Mutating a minibinder against a Streptococcus HTH rpiR-type domain-containing protein

Target sequence: MTLSEIVHRKKLKMTPIDWQIYDYLTSSASTNITISSVAAHTHVSTTTAFRFCQKLGLTGFGELKAILKEVSDNKIANRDLF

Starting binder sequence: SEAAERAVKRAARRILKGLKARDYDEIARVLVRMLDLDEEEERKVRRNVRHLDVYRDELISKLEAALKAGDVDGLIDVILGIFDFIMSLPNQ

In silico complex, binder last:
């Protein structure tokens, strides 16, 4: 299940900051994702980055990475803003 | 979701137990697993987690209050505050 499917199926209320995190995570720029690198790249706190994980219903950051790894094989060409 | 909230509460209870016992290796293990830290992050956490002892009583009080209230957002604030404090320390 992709991030897009989670947001849609759970009808998540996405703030502008949530979309900012979402866009980074689904872009080709997100190659070695850690909570620190997500926070730094999107200009948010680690708490904010972790709360995005909670909003998706995930039990930890490892589940987020697993979802992204599965998706990245099919979306790199569509997400790259060059 | 209930599973995501349970995971945060479980992590919080383990950190609380670690603080009470001064078992800082346990606290490091919780952070590594919850945040899926990479090797460099884990090394820094394990090096510096003992500095939490300075704030031990305050952290125990905060975690107990948030657990009693079921305040998942408050638990996240404390746990990520602990992580941020540790990561702010020098690499030396």
């Amino acid at each position: 299940m992709t991030l897009s499917e989670i947001v849609h199926r759970k009808k998540l209320k996405m703030t502008p900051i949530d979309w900012q995190i979402y866009d980074y995570l689904t872009s080709s720029a997100s190659t070695n994702i850690t909570i620190s690198s997500v926070a730094a790249h999107t200009h948010v706190s680690t708490t904010t980055a972790f709360r995005f994980c909670q909003k998706l219903g995930l039990t930890g950051f490892g589940e987020l990475k697993a979802i992204l790894k599965e998706v990245s094989d099919n979306k790199i060409a569509n997400r790259d803003l060059f | 979701s209930e599973a995501a909230e349970r995971a945060v509460k479980r992590a919080a209870r383990r950190i609380l137990k670690g603080l009470k016992a001064r078992d800082y290796d346990e606290i490091a293990r919780v952070l590594v697993r919850m945040l899926d830290l990479d090797e460099e992050e884990e090394r820094k956490v394990r090096r510096n987690v003992r500095h939490l002892d300075v704030y031990r009583d305050e952290l125990i009080s905060k975690l107990e209050a948030a657990l009693k209230a079921g305040d998942v957002d408050g638990l996240i604030d404390v746990i990520l505050g602990i992580f941020d404090f540790i990561m702010s320390l020098p690499n030396q």

Nothing here was measured in a lab: the structures are predictions, and each effect is judged by computation.

1. What happens when the starting binder takes A4L and A7M in helix 1, along with F83L in helix 4? Result: The modelled interaction gets weaker, so the starting binder remains the parent sequence, the one on which new mutants are built. L4 trades alanine's contact with target G57 for target F50, Q54 and T59. However, M7 only grazes target T59 and L83 only grazes target I35, where the original residues sat snugly, and binder M34 loses its backbone hydrogen bond to target F61. No single mutation can be blamed.

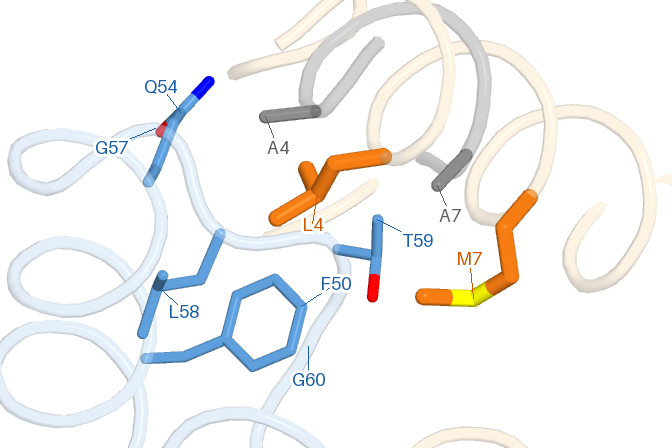
A4L and A7M near target F50, Q54 and T59, with old side chains in gray, new ones in orange and target residues in blue. Here and below, any dashes link polar atoms that lie close in one sampled model; a bond that most other predictions lack is treated as absent in the text.

2. How does the binder fare with D36Y, in the loop after helix 2? Result: Predicted affinity is lower. Tyrosine still lies against target F61, G62 and K65, but the aspartate's salt bridge and backbone hydrogen bond to K65 are gone, as is the bond from binder M34 to target F61. The bulky ring may keep this stretch of backbone from settling against the target.

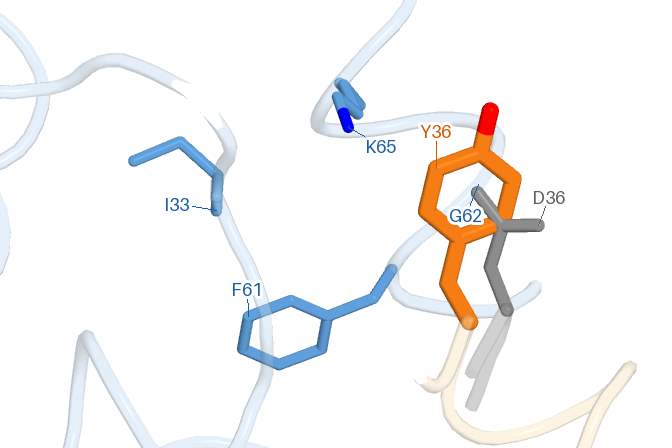
D36Y beside target F61, G62 and K65.

3. What is the effect of D73S, in binder helix 4? Result: This mutant is expected to be a weaker binder. Serine keeps the backbone hydrogen bond to target R51 and adds a further hydrogen bond to it, so the contacts do not explain the decline.

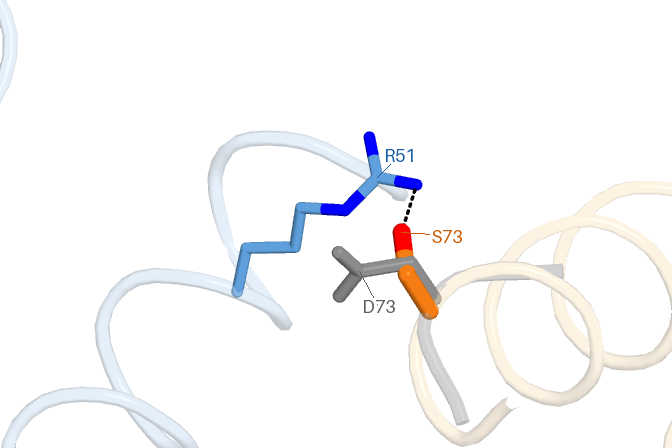
D73S beside target R51.

4. What does E41L do in binder helix 3? Result: The modelled interaction gets much weaker. In the parent sequence, E41 rests against target T34 and hydrogen bonds to target S36. The mutant cannot be placed reliably, so its contacts are unknown, but a purely hydrophobic side chain is probably a poor partner for these hydroxyl-bearing residues.

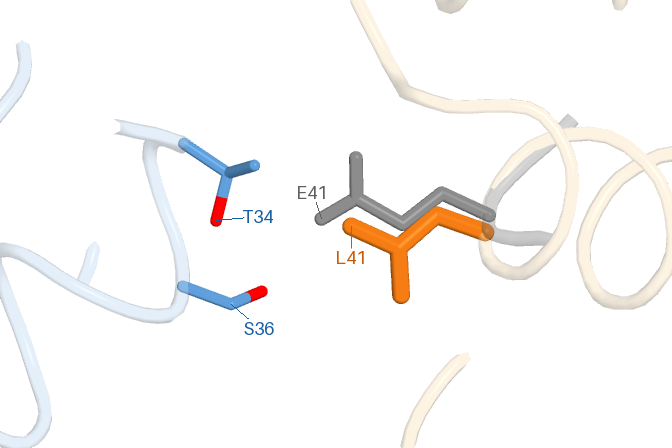
E41L with target T34 and S36.

5. How does L80Q, in binder helix 4, affect the prediction? Result: Predicted affinity is far lower. L80 lies against target T46, T47 and F50, where threonine methyl groups and an aromatic ring offer a nonpolar surface. No dependable binding arrangement emerges for the mutant. A likely reason is the cost of burying glutamine's polar amide in that patch.

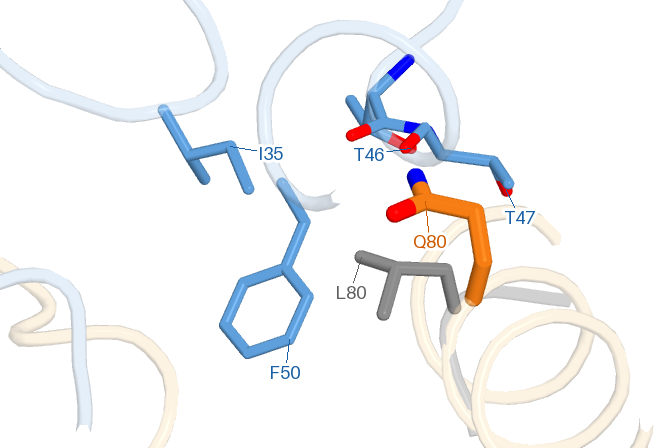
L80Q laid onto the earlier design's pose, with target I35, T46, T47 and F50.

6. What follows from A4F in binder helix 1? Result: Predicted affinity is about the same, and the mutation is not kept. The ring reaches target F50, Q54 and T59 in place of G57, and binder E41 and F83 pick up contacts. Meanwhile binder A7 leaves target T59, binder V8 leaves target F50, and binder M34 loses its bond to target F61. The ring seems to gain its surface at its neighbours' expense.

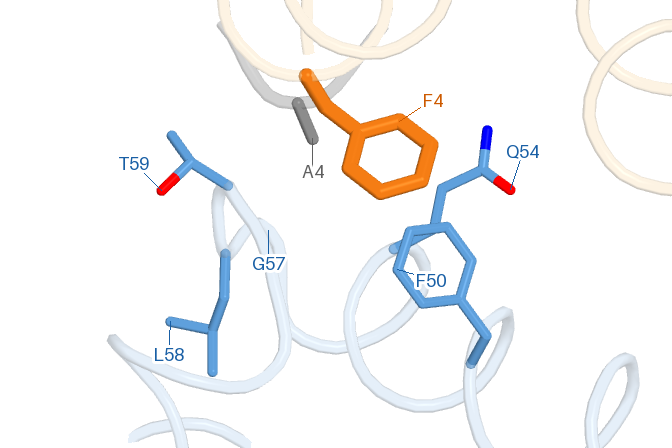
A4F near target F50, Q54, G57 and T59.

7. What if the binder combines A4Y and A7Q in helix 1 with L35I in helix 2? Result: A much weaker binder is expected, and its position on the target is uncertain. In the parent sequence, the alanines touch target G57 and T59, while binder L35 meets target I35 and F50. Enlarging both alanines could crowd the target loop, and isoleucine's branching could disturb the hydrophobic fit, but these effects cannot be separated.

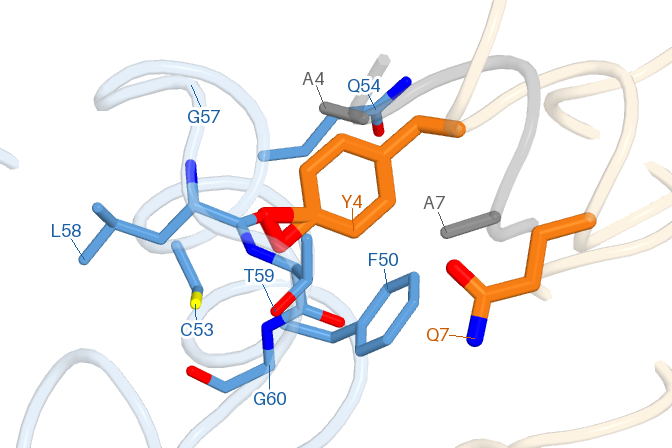
A4Y and A7Q with target F50, Q54, G57 and T59.

8. What does L80M do in binder helix 4? Result: The modelled interaction gets stronger, and this mutant becomes the parent sequence. Methionine touches the same target residues as leucine: T46, T47 and F50. Elsewhere, binder A4 gains a backbone hydrogen bond to target Q54, and binder D84 loses its packing against target T46. Methionine's flexible, unbranched chain may fit the patch more closely while keeping it nonpolar.

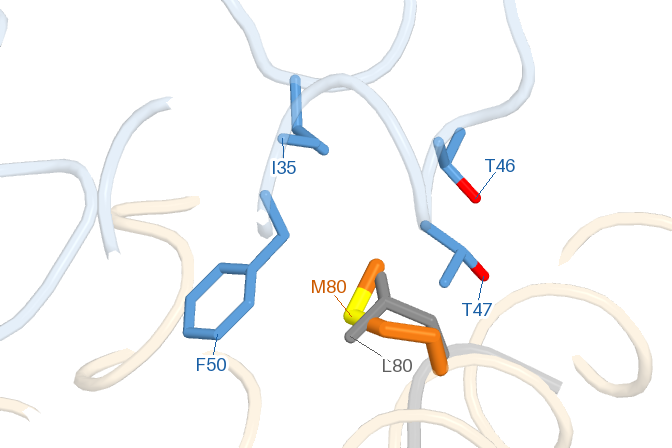
L80M among target I35, T46, T47 and F50.

9. How do V72T, I76R and M80F, all in binder helix 4, work together? Result: Predicted affinity is far lower, with no trustworthy model of the complex. Binder V72 only brushes target Q54, but I76 covers target F50, R51 and Q54, next to the patch held by M80. Arginine at 76 could repel target R51, and a rigid ring at 80 might not fit, though neither idea is tested alone.

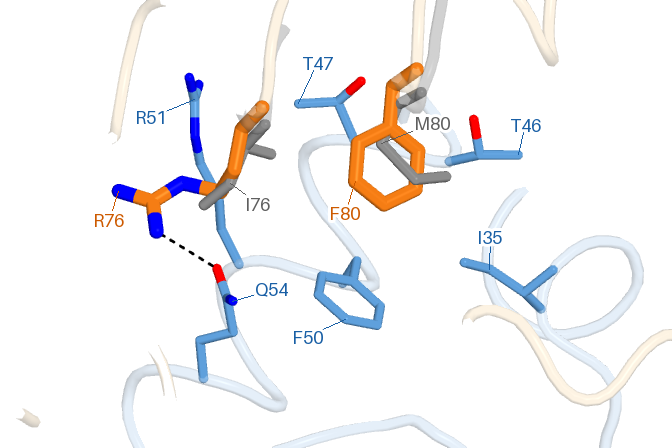
M80F and I76R with target T46, T47, F50, R51 and Q54.

10. What is the effect of A3R, near the start of binder helix 1? Result: The mutant is expected to be a stronger binder, so A3R joins L80M in the parent sequence. Alanine hardly reaches target T59, whereas arginine lies along it and forms a salt bridge with target E63. The gain plausibly comes from reaching a complementary charge without displacing existing contacts.

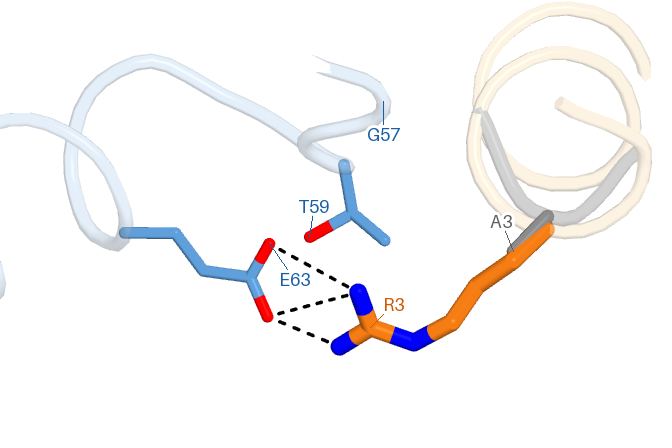
A3R near target G57, T59 and E63.

11. What comes of E5Q in binder helix 1, with D73S and I76M in helix 4? Result: The modelled interaction becomes much weaker. Position 5 skims target Q54 before and after, and S73 again adds a hydrogen bond to target R51. M76 keeps target F50 and Q54 but loses R51, and binder V8 comes off F50. D73S was unfavorable alone in an earlier parent sequence, and looser packing may add to that, but each mutation's share is unknown.

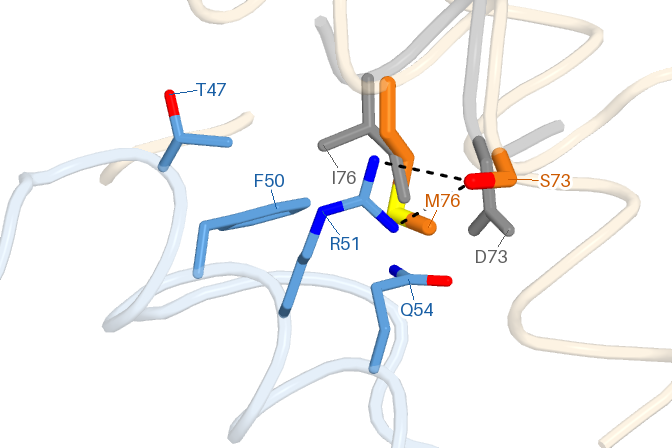
I76M and D73S beside target F50, R51 and Q54.

12. How does the binder respond to E41F in helix 3? Result: Its predicted affinity is much lower. Phenylalanine touches target S36 but cannot replace glutamate's hydrogen bond, and both it and binder D38 lose hold of target T34. As with leucine, a nonpolar side chain appears ill suited to this polar site.

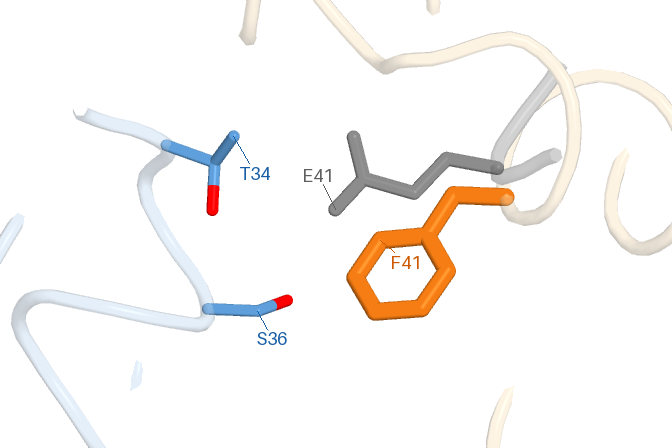
E41F beside target T34 and S36.

13. What does E41L do now that the parent sequence carries L80M and A3R? Result: Once again, a far weaker binder is expected. This time the complex can be modelled, and leucine makes only glancing contact with target T34 and S36, while binder D38 also leaves T34. The repeated outcome suggests that the site prefers glutamate's polarity or charge.

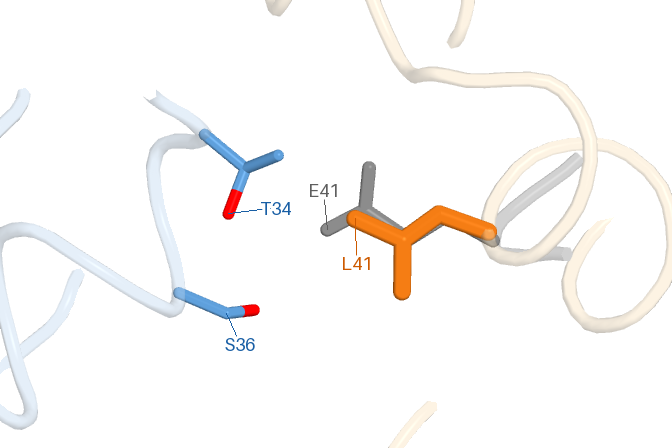
E41L beside target T34 and S36.

14. What happens with A4T and E5R in binder helix 1, plus M80N in helix 4? Result: The modelled interaction gets far weaker, and the mutant has no reliable placement. In the parent sequence, A4 sits against target G57, E5 grazes target Q54, and M80 covers target T46, T47 and F50. The earlier L80Q result makes a polar amide at 80 a suspect, but this mutant does not isolate it.

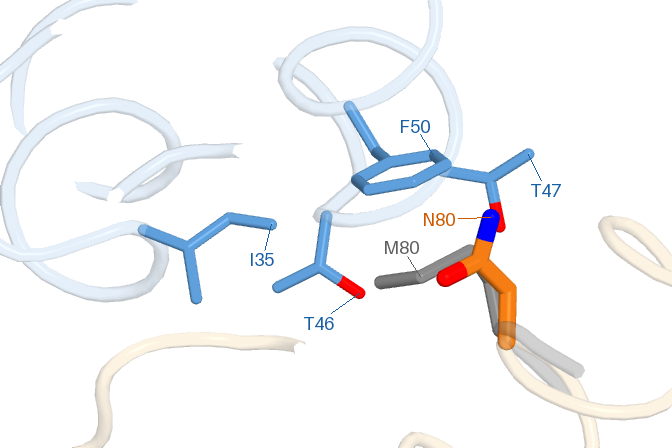
M80N with target I35, T46, T47 and F50.

15. What does the binder mutation M80N do by itself? Result: Predicted affinity is far lower. Asparagine hydrogen bonds to target T46 and still touches T46 and T47, but no longer reaches target F50. Binder F83 and D84 gain packing against T46, while binder E41 loses its packing against target T34. This mutation alone is enough for a large loss, suggesting that a hydrogen bond cannot replace hydrophobic coverage here.

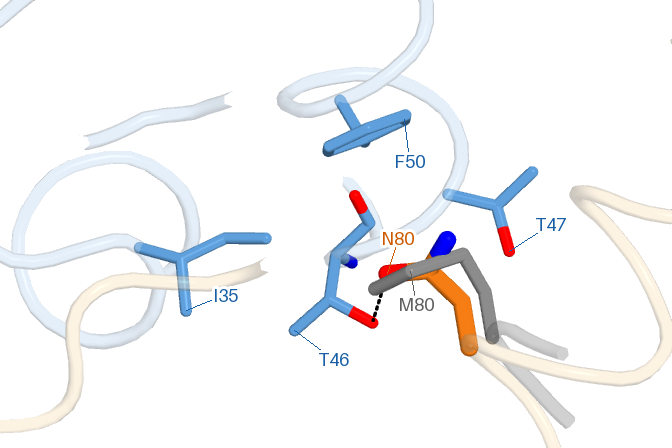
M80N among target I35, T46, T47 and F50.

16. How does the binder fare with D36G in the loop, H51Q in helix 3 and D73P in helix 4? Result: Predicted affinity is higher, and all three mutations enter the parent sequence. G36 gives up aspartate's packing and salt bridge but keeps the backbone hydrogen bond to target K65, and binder M34 gains a backbone bond to target G62. P73 retains the backbone bond to target R51, while binder position 51 has no consistent contact either way. Binder D38 leaves target T34, and binder E41 loses its hydrogen bond to target S36, so that bond alone seems not to explain glutamate's value. Glycine may let the backbones draw together where tyrosine did not, and proline may stiffen its own site, but the credit belongs to the set.

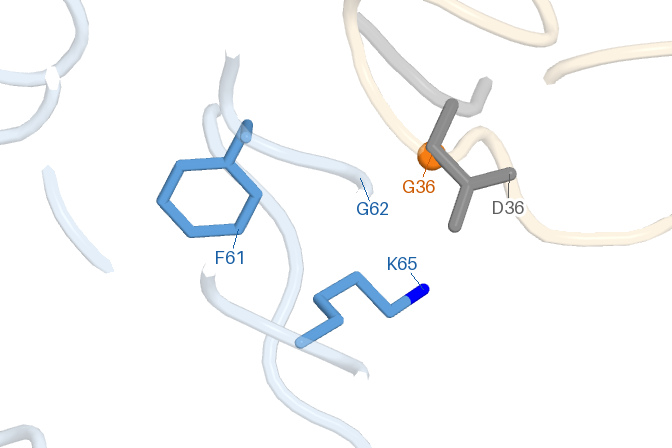
D36G beside target F61, G62 and K65.

17. What follows from R3Y and A7E in binder helix 1, together with D77Y in helix 4? Result: This is expected to be a much weaker binder. Y3 and E7 both stay against target T59, but the salt bridge from position 3 to target E63 disappears. So does the one from binder D77 to target R51, with Y77 finding no lasting contact. Losing these charge pairs is a likely cause, although the mutations are not tested separately.

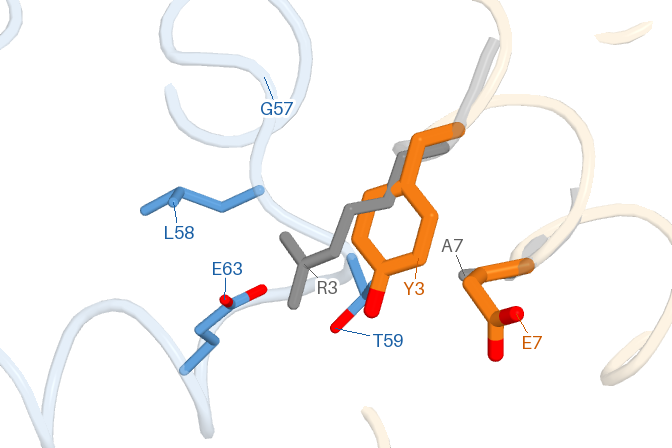
R3Y and A7E near target G57, T59 and E63.

18. What is the effect of R33Q, in binder helix 2? Result: The modelled interaction is essentially unchanged, and the parent sequence keeps R33. Arginine and glutamine each only brush target G62, so this side chain probably contributes little to the interface.

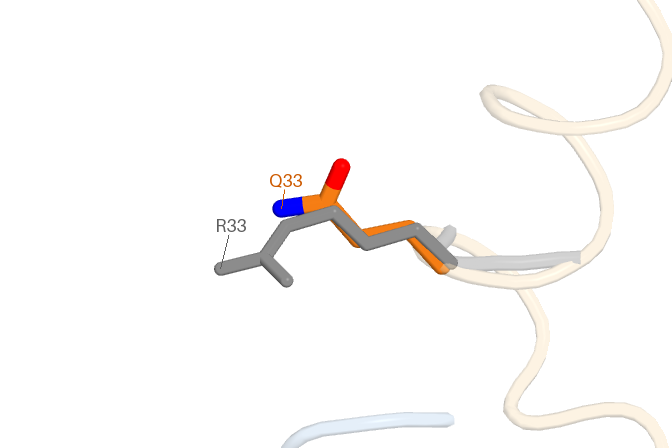
R33Q, with no target residue close enough to be drawn.

19. What does A4V do in binder helix 1? Result: Predicted affinity is lower, so alanine stays. Valine keeps target Q54 and G57 and adds L58, and binder D38 and E41 regain their links to target T34 and S36. However, binder V8 loses target F50. A4F loses that contact too without a net penalty, so it is not a full explanation. Perhaps phenylalanine compensates by covering F50 itself, which valine does not; valine is also less suited to helices than alanine.

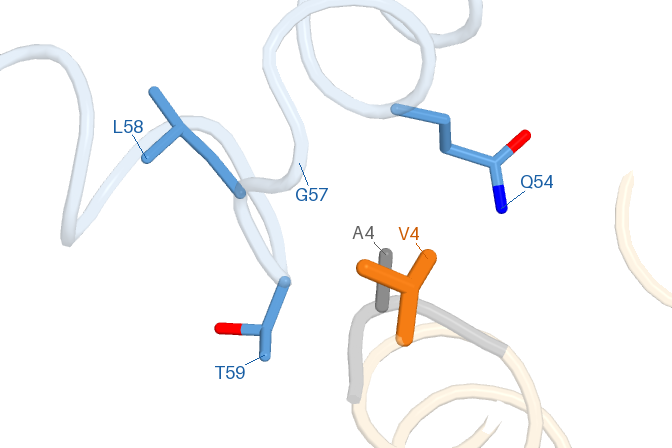
A4V near target Q54, G57, L58 and T59.

The best design overall is mutant 16, which carries A3R, D36G, H51Q, D73P and L80M. Its interface is modelled with confidence, and its predicted affinity is far higher than that of the starting binder.

Final binder sequence: SERAERAVKRAARRILKGLKARDYDEIARVLVRMLGLDEEEERKVRRNVRQLDVYRDELISKLEAALKAGDVPGLIDVIMGIFDFIMSLPNQ

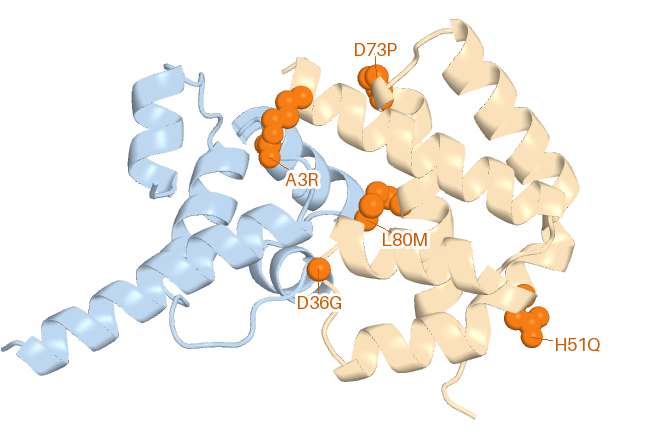
The whole final complex, with the target in pale blue, the binder in pale orange and the side chains that differ from the start as orange spheres.

Against this target, the predictions favor a hydrophobic cluster around target F50, supplied by binder V8, M34, L35, I76 and M80, with binder F83 against target I35. Position 80 does best with a long, flexible, nonpolar side chain: methionine improves on leucine, while polar amides cost a great deal.

Around that cluster, they favor matched polar groups. Binder R3 pairs with target E63, binder D77 pairs with target R51, and binder D84 hydrogen bonds to target T46, though of these only R3 is tested alone. Glutamate is strongly preferred over leucine or phenylalanine at binder position 41, beside target T34 and S36. Backbone hydrogen bonds link binder M34 and G36 to target F61, G62 and K65, and binder P73 to target R51; G36 and P73 are supported only as a set with binder Q51.

The predictions argue against polar amides at binder position 80, hydrophobic residues at 41, tyrosine at 36 and serine at 73. Alanine is sufficient at positions 4 and 7, where no mutant with a larger side chain improves predicted affinity, even when it makes new contacts.